A protein surface crowded with lysine and arginine poses a particular problem of recognition. Its charges attract acidic partners, but they sit on flexible, well-hydrated side chains, and a binder must repay the cost of displacing that water. The site considered here, on phenylalanine ammonia lyase from Rhodotorula, mixes such basic residues with aromatic and aliphatic ones, mostly on strands and loops.

Target sequence: MQRAIPVPLPRLLSLLPRNGLGASVYESRWAGKGLPVPTTAAPSSNETCRWDVKKVKLHTDNGKIRARAYGVLHWKGKRITPQDKEYEPIRGGYKYLWQSAVPPQVLIERAQAAAKSREAAPSPAEEAEA

Starting minibinder, 88 residues: GPSEEEVRAFIEKIKERLYDKFLEFVEKNKNEKSREDLIDEAINFTEDFVEEEYDKNPDYFKDMEEVNELFQYGEKLIQEYFGIDLDD

The two are predicted to dock like this:
Amino acid sequence: MQRAIPVPLPRLLSLLPRNGLGASVYESRWAGKGLPVPTTAAPSSNETCRWDVKKVKLHTDNGKIRARAYGVLHWKGKRITPQDKEYEPIRGGYKYLWQSAVPPQVLIERAQAAAKSREAAPSPAEEAEA
Amino acid sequence: GPSEEEVRAFIEKIKERLYDKFLEFVEKNKNEKSREDLIDEAINFTEDFVEEEYDKNPDYFKDMEEVNELFQYGEKLIQEYFGIDLDD
């Protein structure tokens, strides 16, 4: 299995469904420091260091992608974003490299596997209705 | 290590330096950049400043809450200077 390639946050979010809305993301250096980060099997575990993405604004300005992302920061089982805020700006998006709990490549592989399974299905009625 | 009182005084000193450097940064660049670009660069500038202080002073930053407090102070400076809500 190819590991997720760390990328700047705007690029990561653009590769995820709904521009990353609802995803859990983390700075790759947190994993490198041995901090508990989410895994594909437990993408929203409370015990991890992560941002849960709540809002994303992506737009092109003169050929450049401009992005602002917002979320809730969790740190080793504690919510750091103040309780009275729904979200806050995600920090370090352009300066660090990021990974998602469920990497885009995994989503691509799952989509390809699902398409192969549907194509291999020998149901004429199912194919006729599709 | 530093006492709780020393940590608080240190954090407030960092806020004073960040305020001065933030103003210097935005005033220097305000006629060279679009408003949107200047806001993005100010966000990066304040984040870089806080990260550098965190990296240089590990004994003063025991908890992520203290680091987050400084990040939020930088966001407050930007919101007040530009008259915006960064959560929007």
């Amino acid at each position: 299995m190819q590991r997720a390639i760390p990328v700047p946050l705007p690029r990561l979010l653009s590769l995820l469904p709904r521009n990353g809305l609802g995803a859990s993301v983390y700075e790759s250096r947190w994993a490198g420091k041995g901090l508990p980060v989410p895994t594909t099997a437990a993408p929203s575990s409370n015990e991890t260091c992560r941002w849960d993405v709540k809002k994303v604004k992506l737009h092109t300005d003169n050929g450049k992608i401009r992005a602002r992302a917002y979320g809730v920061l969790h740190w080793k089982g504690k919510r750091i974003t103040p309780q009275d805020k729904e979200y806050e700006p995600i920090r370090g998006g352009y300066k660090y490299l990021w990974q998602s709990a469920v990497p885009p490549q995994v989503l691509i592989e799952r989509a390809q596997a699902a398409a192969k399974s549907r194509e291999a299905a020998p149901s004429p009625a199912e194919e006729a209705e599709a | 290590g530093p006492s709780e009182e020393e940590v608080r005084a240190f954090i407030e000193k960092i806020k004073e330096r960040l305020y001065d450097k933030f103003l210097e940064f935005v005033e220097k660049n305000k006629n060279e950049k679009s408003r949107e670009d200047l806001i993005d660069e100010a966000i990066n500038f304040t984040e870089d400043f806080v990260e550098e202080e965190y990296d240089k002073n590990p004994d003063y930053f025991k908890d992520m809450e203290e680091v987050n407090e400084l990040f939020q102070y930088g966001e407050k400076l930007i919101q007040e200077y530009f008259g915006i809500d960064l959560d929007d």

All structures and outcomes described here are computed predictions, untested by experiment.

In the starting model, the binder's acidic second helix faces target Arg29, Arg66, Arg68 and Lys95. Its third helix lies against target Trp75 and the loop from Lys78 to Arg91, and its tail reaches target Lys55 and Lys57. Each variant is made from, and compared with, the best design so far, called the parent.

## Variant 1: E75D

In the E75D variant, recognition of the target is predicted to be better. Glu75, on the binder's third helix, packs against target Pro89 and forms a salt bridge with Arg91, but lies close to the target's acidic Glu88. The shorter aspartate keeps the bridge and withdraws from the other neighbours, which probably relieves charge repulsion. Binder Gln72 also gains a hydrogen bond to target Lys85, while binder Asn68 loses its bond to Arg91. The substitution is carried forward.

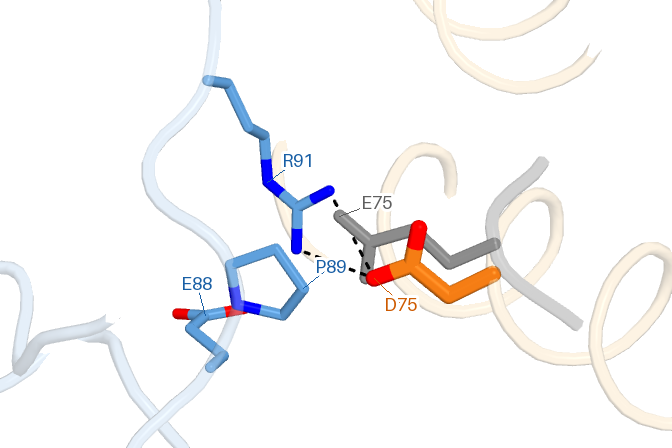
E75D beside target Glu88, Pro89 and Arg91, with the old side chain gray, the new one orange and target residues blue. These views use one predicted model apiece and draw its polar contacts as dashes; the text goes by what most predictions agree on, which may be fewer bonds.

## Variant 2: E66N and F71W

With E66N and F71W, the binder is expected to bind more tightly. Both lie on the third helix, where position 66 makes no lasting target contact in either form. Binder Phe71 rests against target Arg91, and the larger tryptophan ring reaches target Leu73 as well. Extra nonpolar burial is a plausible cause, although the substitutions are not tested separately. Both enter the parent.

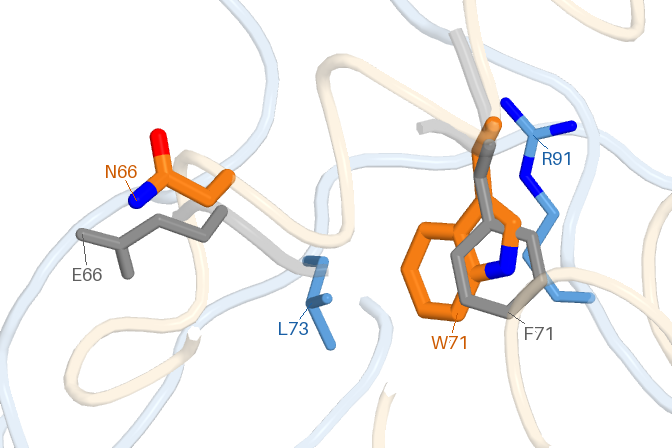
F71W and E66N, with target Leu73 and Arg91.

## Variant 3: W71F and D87L

Together, W71F and D87L are expected to leave the strength of the complex about unchanged. Restoring phenylalanine gives up target Leu73. In the binder's tail, Leu87 keeps a backbone hydrogen bond to target Lys55 and trades a salt bridge with Lys85 for packing against target Tyr70, Tyr87, Glu88 and Pro89. The gains and losses may cancel. The parent is retained.

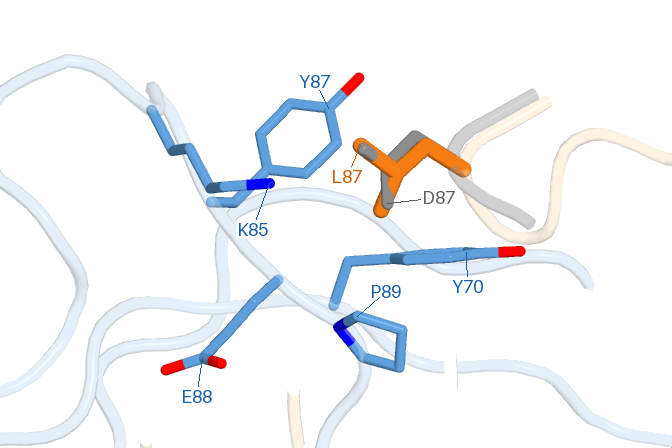
D87L among target Tyr70, Lys85, Tyr87, Glu88 and Pro89.

## Variant 4: N68K

In the N68K variant, predicted recognition is far poorer. Asn68, on the binder's third helix, touches target Ile80 and hydrogen-bonds to Glu88. With lysine there, the binder cannot be placed reliably on the target, so no new contacts can be described. A long cation may be unwelcome beside this largely basic loop. Asparagine stays.

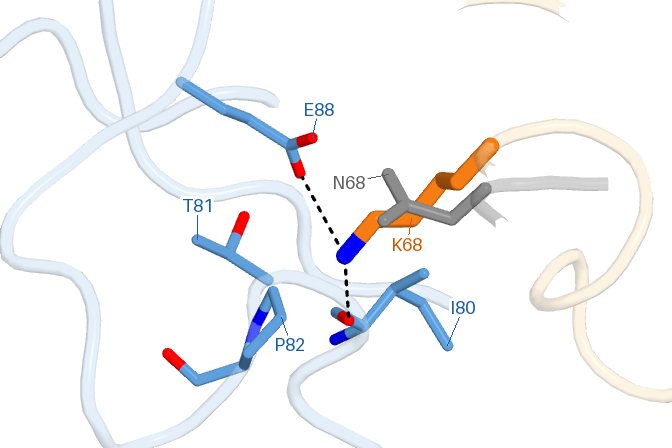
N68K near target Ile80, Thr81, Pro82 and Glu88.

## Variant 5: E65M

With E65M, tighter binding is expected. Glu65, on the binder's third helix, lies along target Lys78 and pairs with its charge. Methionine forfeits the salt bridge but packs against both Lys78 and target Ile80, while binder Gln72 gains contact with target Pro82. Exposed ion pairs are often worth little in water, and covering nonpolar surface appears to be the better exchange here. Met65 is carried forward.

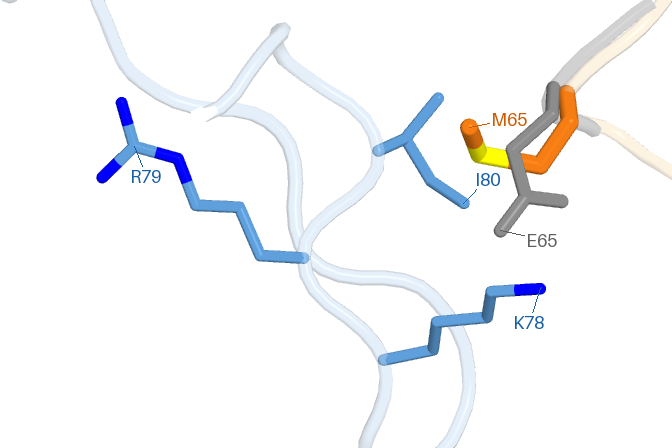
E65M beside target Lys78, Arg79 and Ile80.

## Variant 6: E51N and N68R

The combination of E51N and N68R is expected to weaken the complex. Glu51, on the binder's second helix, forms salt bridges with target Arg29 and Lys95 and both hydrogen-bonds to and leans on Tyr96. Asparagine keeps only the packing. Binder Arg68 contacts target Ile80 and Pro82 and pairs with Glu88, but approaches the like charge of Lys85. Salt bridges also rearrange along the second helix, and binder Met65 leaves target Lys78. Either substitution could be responsible, and neither is kept.

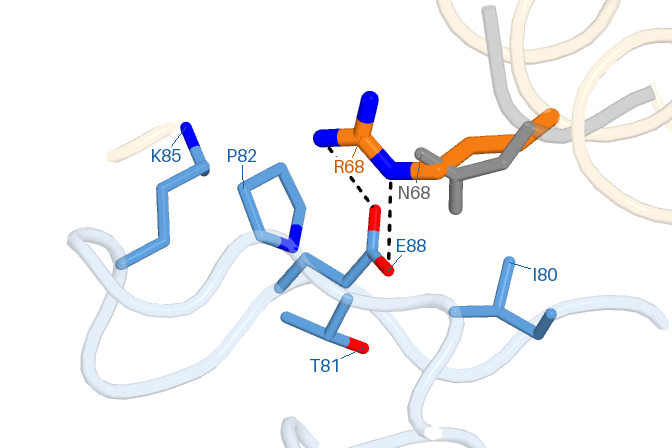
N68R with target Ile80, Pro82, Lys85 and Glu88.

## Variant 7: M64I

In the M64I variant, recognition is predicted to be far poorer. Met64, on the binder's third helix, sits against target Trp75 and Ile80. Isoleucine touches the same residues, so the contacts do not explain the loss. Its branched side chain may fit less well than flexible methionine, which remains in the parent.

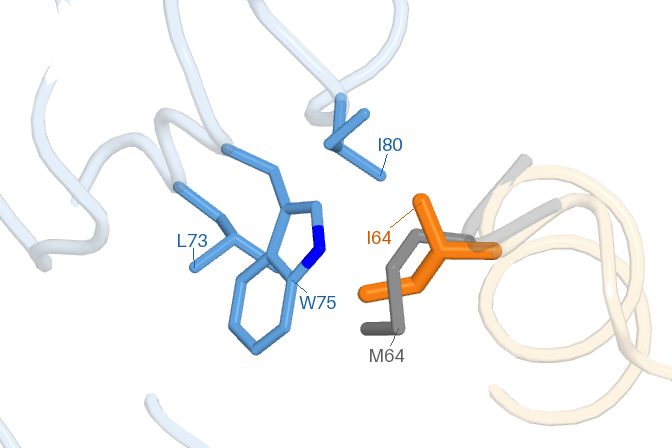
M64I with target Leu73, Trp75 and Ile80.

## Variant 8: M65P

With M65P, the binder is expected to bind much less tightly. Proline keeps target Ile80 and exchanges Lys78 for Trp75, and the whole binder shifts. Binder Met64 leaves Ile80 and meets target Trp30, and although other new contacts form, binder Glu36 and Asp37 lose their respective salt bridges to target Arg68 and Arg66. Proline's constrained backbone may alter how the third helix is presented. Met65 is retained.

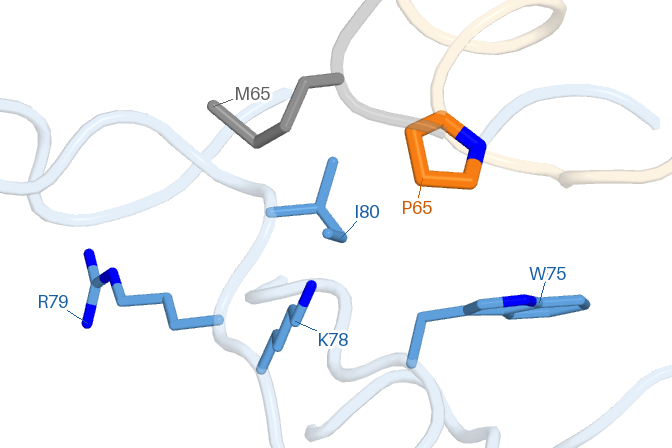
M65P with target Trp75, Lys78, Arg79 and Ile80.

## Variant 9: M64F

M64F is expected to weaken the complex greatly. Phenylalanine keeps methionine's contacts with target Trp75 and Ile80 and adds Leu73. Elsewhere, however, binder Glu36 and Asp40 lose their pairing with target Arg68, and binder Gln72 leaves target Pro82. The rigid ring may be accommodated at the expense of the wider interface. The parent stands.

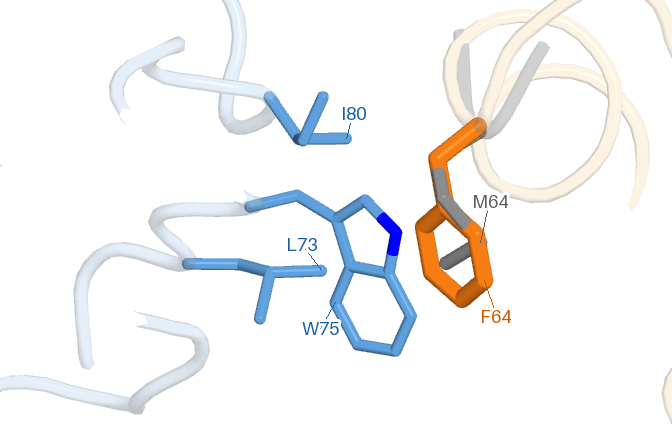
M64F with target Leu73, Trp75 and Ile80.

## Variant 10: I39K and M64V

In the variant carrying I39K and M64V, predicted recognition is far poorer. In the parent, Ile39 of the second helix only grazes target Arg68, while Met64 covers target Trp75 and Ile80. The variant yields no dependable model of the complex. Lysine might repel Arg68, and valine might be too short to replace methionine, but their effects cannot be separated. Both are discarded.

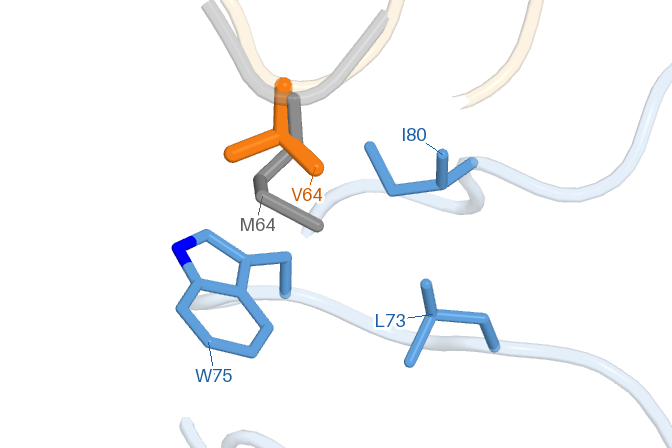
M64V with target Leu73, Trp75 and Ile80.

## Variant 11: N44Q and N68S

With N44Q and N68S, the binder is expected to bind more tightly. On its second helix, Asn44 has no persistent partner, and glutamine merely brushes target Lys95. Binder Ser68 gives up asparagine's hydrogen bond to target Glu88 and only skims Ile80 and Pro82. These contacts do not account for the gain, and neither substitution can be credited alone. Both are carried forward.

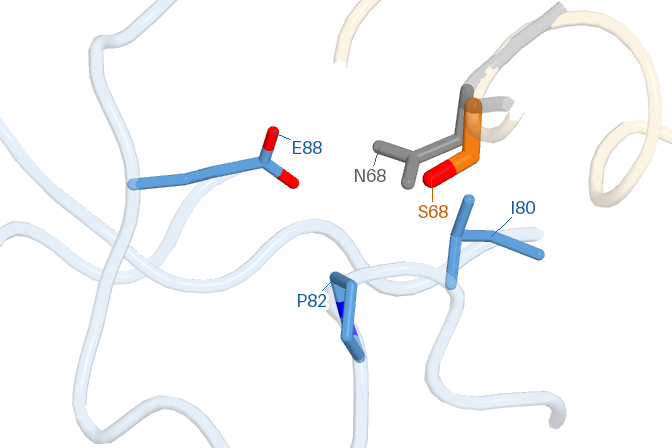
N68S near target Ile80, Pro82 and Glu88.

## Variant 12: Q72R and F82L

Q72R with F82L is expected to weaken the complex greatly. Gln72, on the binder's third helix, rests on target Pro82 and hydrogen-bonds to Lys85 and Glu88. Arginine preserves only the packing. Binder position 82, further along that helix, has no stable target contact with either side chain. The lost hydrogen bonds are the more evident explanation, though an effect of F82L on the fold is possible. Neither substitution is adopted.

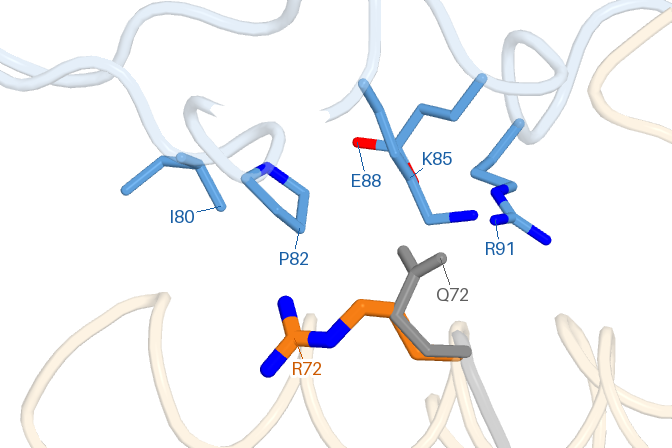
Q72R among target Ile80, Pro82, Lys85, Glu88 and Arg91.

## Variant 13: W71Y and Q72R

In the variant with W71Y and Q72R, recognition is predicted to be far poorer. Binder Tyr71 stays against target Arg91 but lacks tryptophan's reach to Leu73, and binder Arg72 again loses the hydrogen bonds to target Lys85 and Glu88. Both losses may contribute. The parent is unchanged.

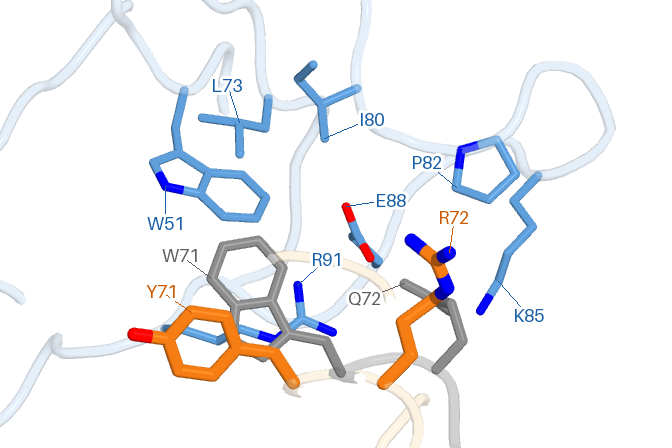
W71Y and Q72R with target Trp51, Leu73, Pro82, Lys85, Glu88 and Arg91.

## Variant 14: Q72R

With Q72R alone, the binder is expected to bind much less tightly. Contact with target Pro82 survives, but the hydrogen bonds to Lys85 and Glu88 do not, and this substitution evidently suffices for a large loss. Glutamine's amide can accept a hydrogen bond from lysine while donating to glutamate. Arginine's side chain only donates, and its charge probably sits poorly near Lys85. Gln72 stays.

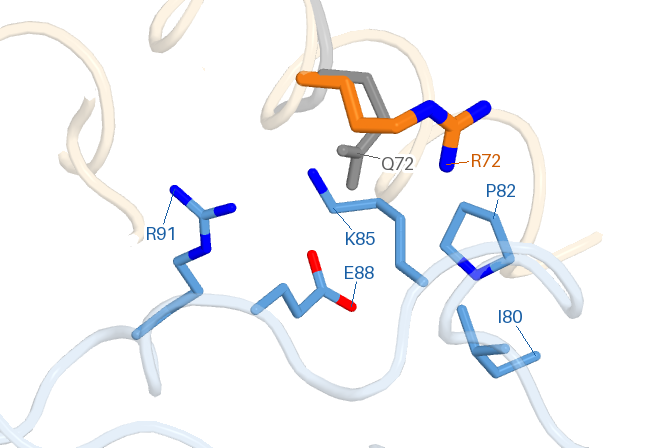
Q72R with target Pro82, Lys85, Glu88 and Arg91.

## Variant 15: N31G and Q72R

N31G with Q72R is expected to weaken the complex. Position 31 lies in a binder loop and has no regular target partner before or after. Binder Arg72 again keeps target Pro82 without glutamine's hydrogen bonds, while binder Trp71 gains contact with target Trp51. The penalty is milder than for Q72R alone, perhaps through that extra packing, but how glycine would bring this about is unclear. The parent is retained.

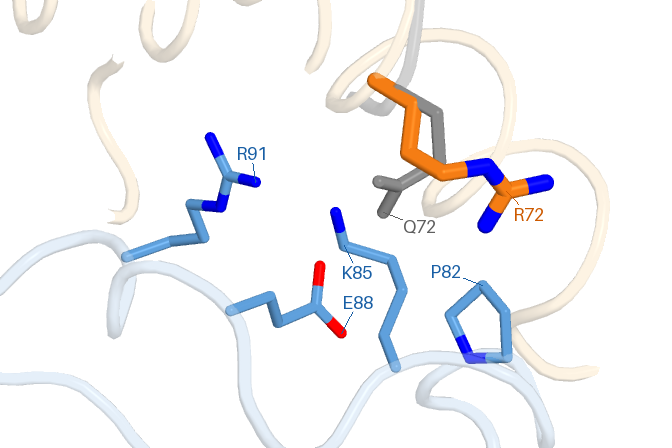
Q72R beside target Pro82, Lys85, Glu88 and Arg91.

## Variant 16: D20K and E51D

In the variant with D20K and E51D, recognition is predicted to remain about the same. Position 20, on the binder's first helix, makes no sustained target contact with either charge. Binder Asp51 loses glutamate's salt bridge to target Arg29 but keeps the bridge to Lys95 and the hydrogen bond to Tyr96, though it no longer packs against that ring. The surviving polar contacts may be sufficient. Neither substitution is carried forward.

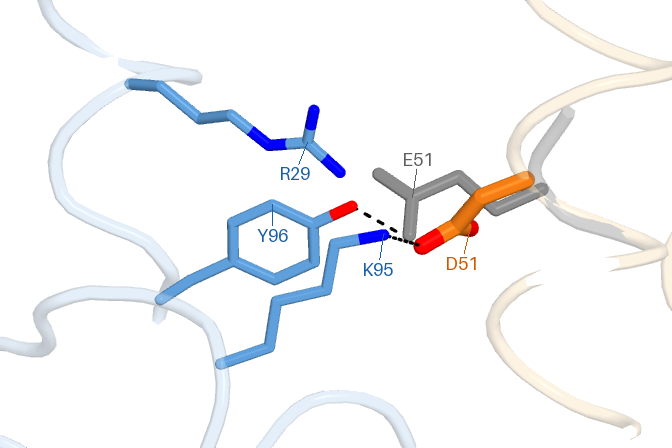
E51D with target Arg29, Lys95 and Tyr96.

## Variant 17: E51D

With E51D alone, the binder is expected to bind about as tightly. Aspartate retains the salt bridge to target Lys95 and both the hydrogen bond and the packing with Tyr96. Only the bridge to target Arg29 is lost, which suggests that it contributes little. The parent keeps Glu51.

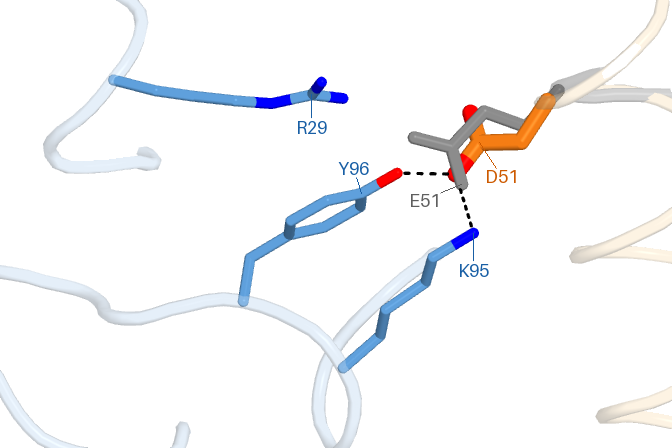
E51D beside target Arg29, Lys95 and Tyr96.

## What the target asks of a binder

The best design overall is variant 11, which carries N44Q, E65M, E66N, N68S, F71W and E75D. It is predicted to bind far better than the starting design, and its interface is modelled with confidence.

Final sequence: GPSEEEVRAFIEKIKERLYDKFLEFVEKNKNEKSREDLIDEAIQFTEDFVEEEYDKNPDYFKDMMNVSELWQYGDKLIQEYFGIDLDD

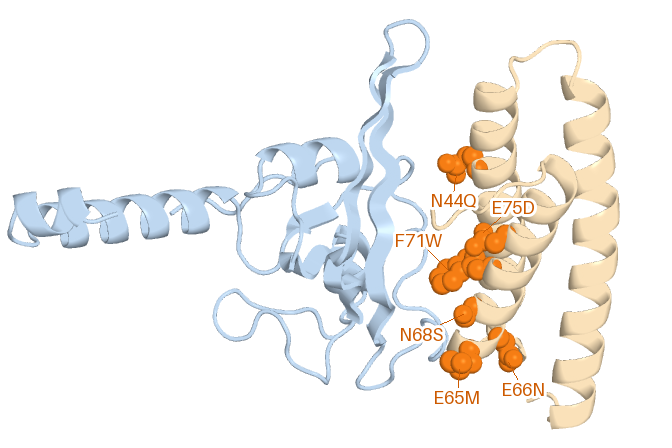
The final complex, with the target pale blue, the binder pale orange and side chains that differ from the start as orange spheres.

The predictions favor an acidic second helix, with binder Asp37 and Asp40 facing the target's Arg66 and Arg68 patch, Glu47 against target Arg91 and Gly92, and Asp48 paired with target Lys95. Either glutamate or aspartate serves at binder position 51, beside target Lys95 and Tyr96. Binder Asp63 pairs with target Lys78, and the tail adds backbone hydrogen bonds to target Lys55, Lys57 and Tyr70.

On the third helix, they favor flexible methionines at 64 and 65 over the surface formed by target Trp75, Lys78 and Ile80, a neutral amide at 72 between target Lys85 and Glu88, and a short acid at 75 that reaches target Arg91 while avoiding Glu88. Tryptophan at 71 and a small serine at 68 also belong to the favored design, although each arrives with a second substitution.

The predictions disfavor branched or aromatic replacements for binder Met64, proline at 65, arginine at 72, and lysine, perhaps also arginine, at 68. The target's Glu88 lies among basic neighbours, and no variant that brings a positive side chain toward it is predicted to bind as well as its parent.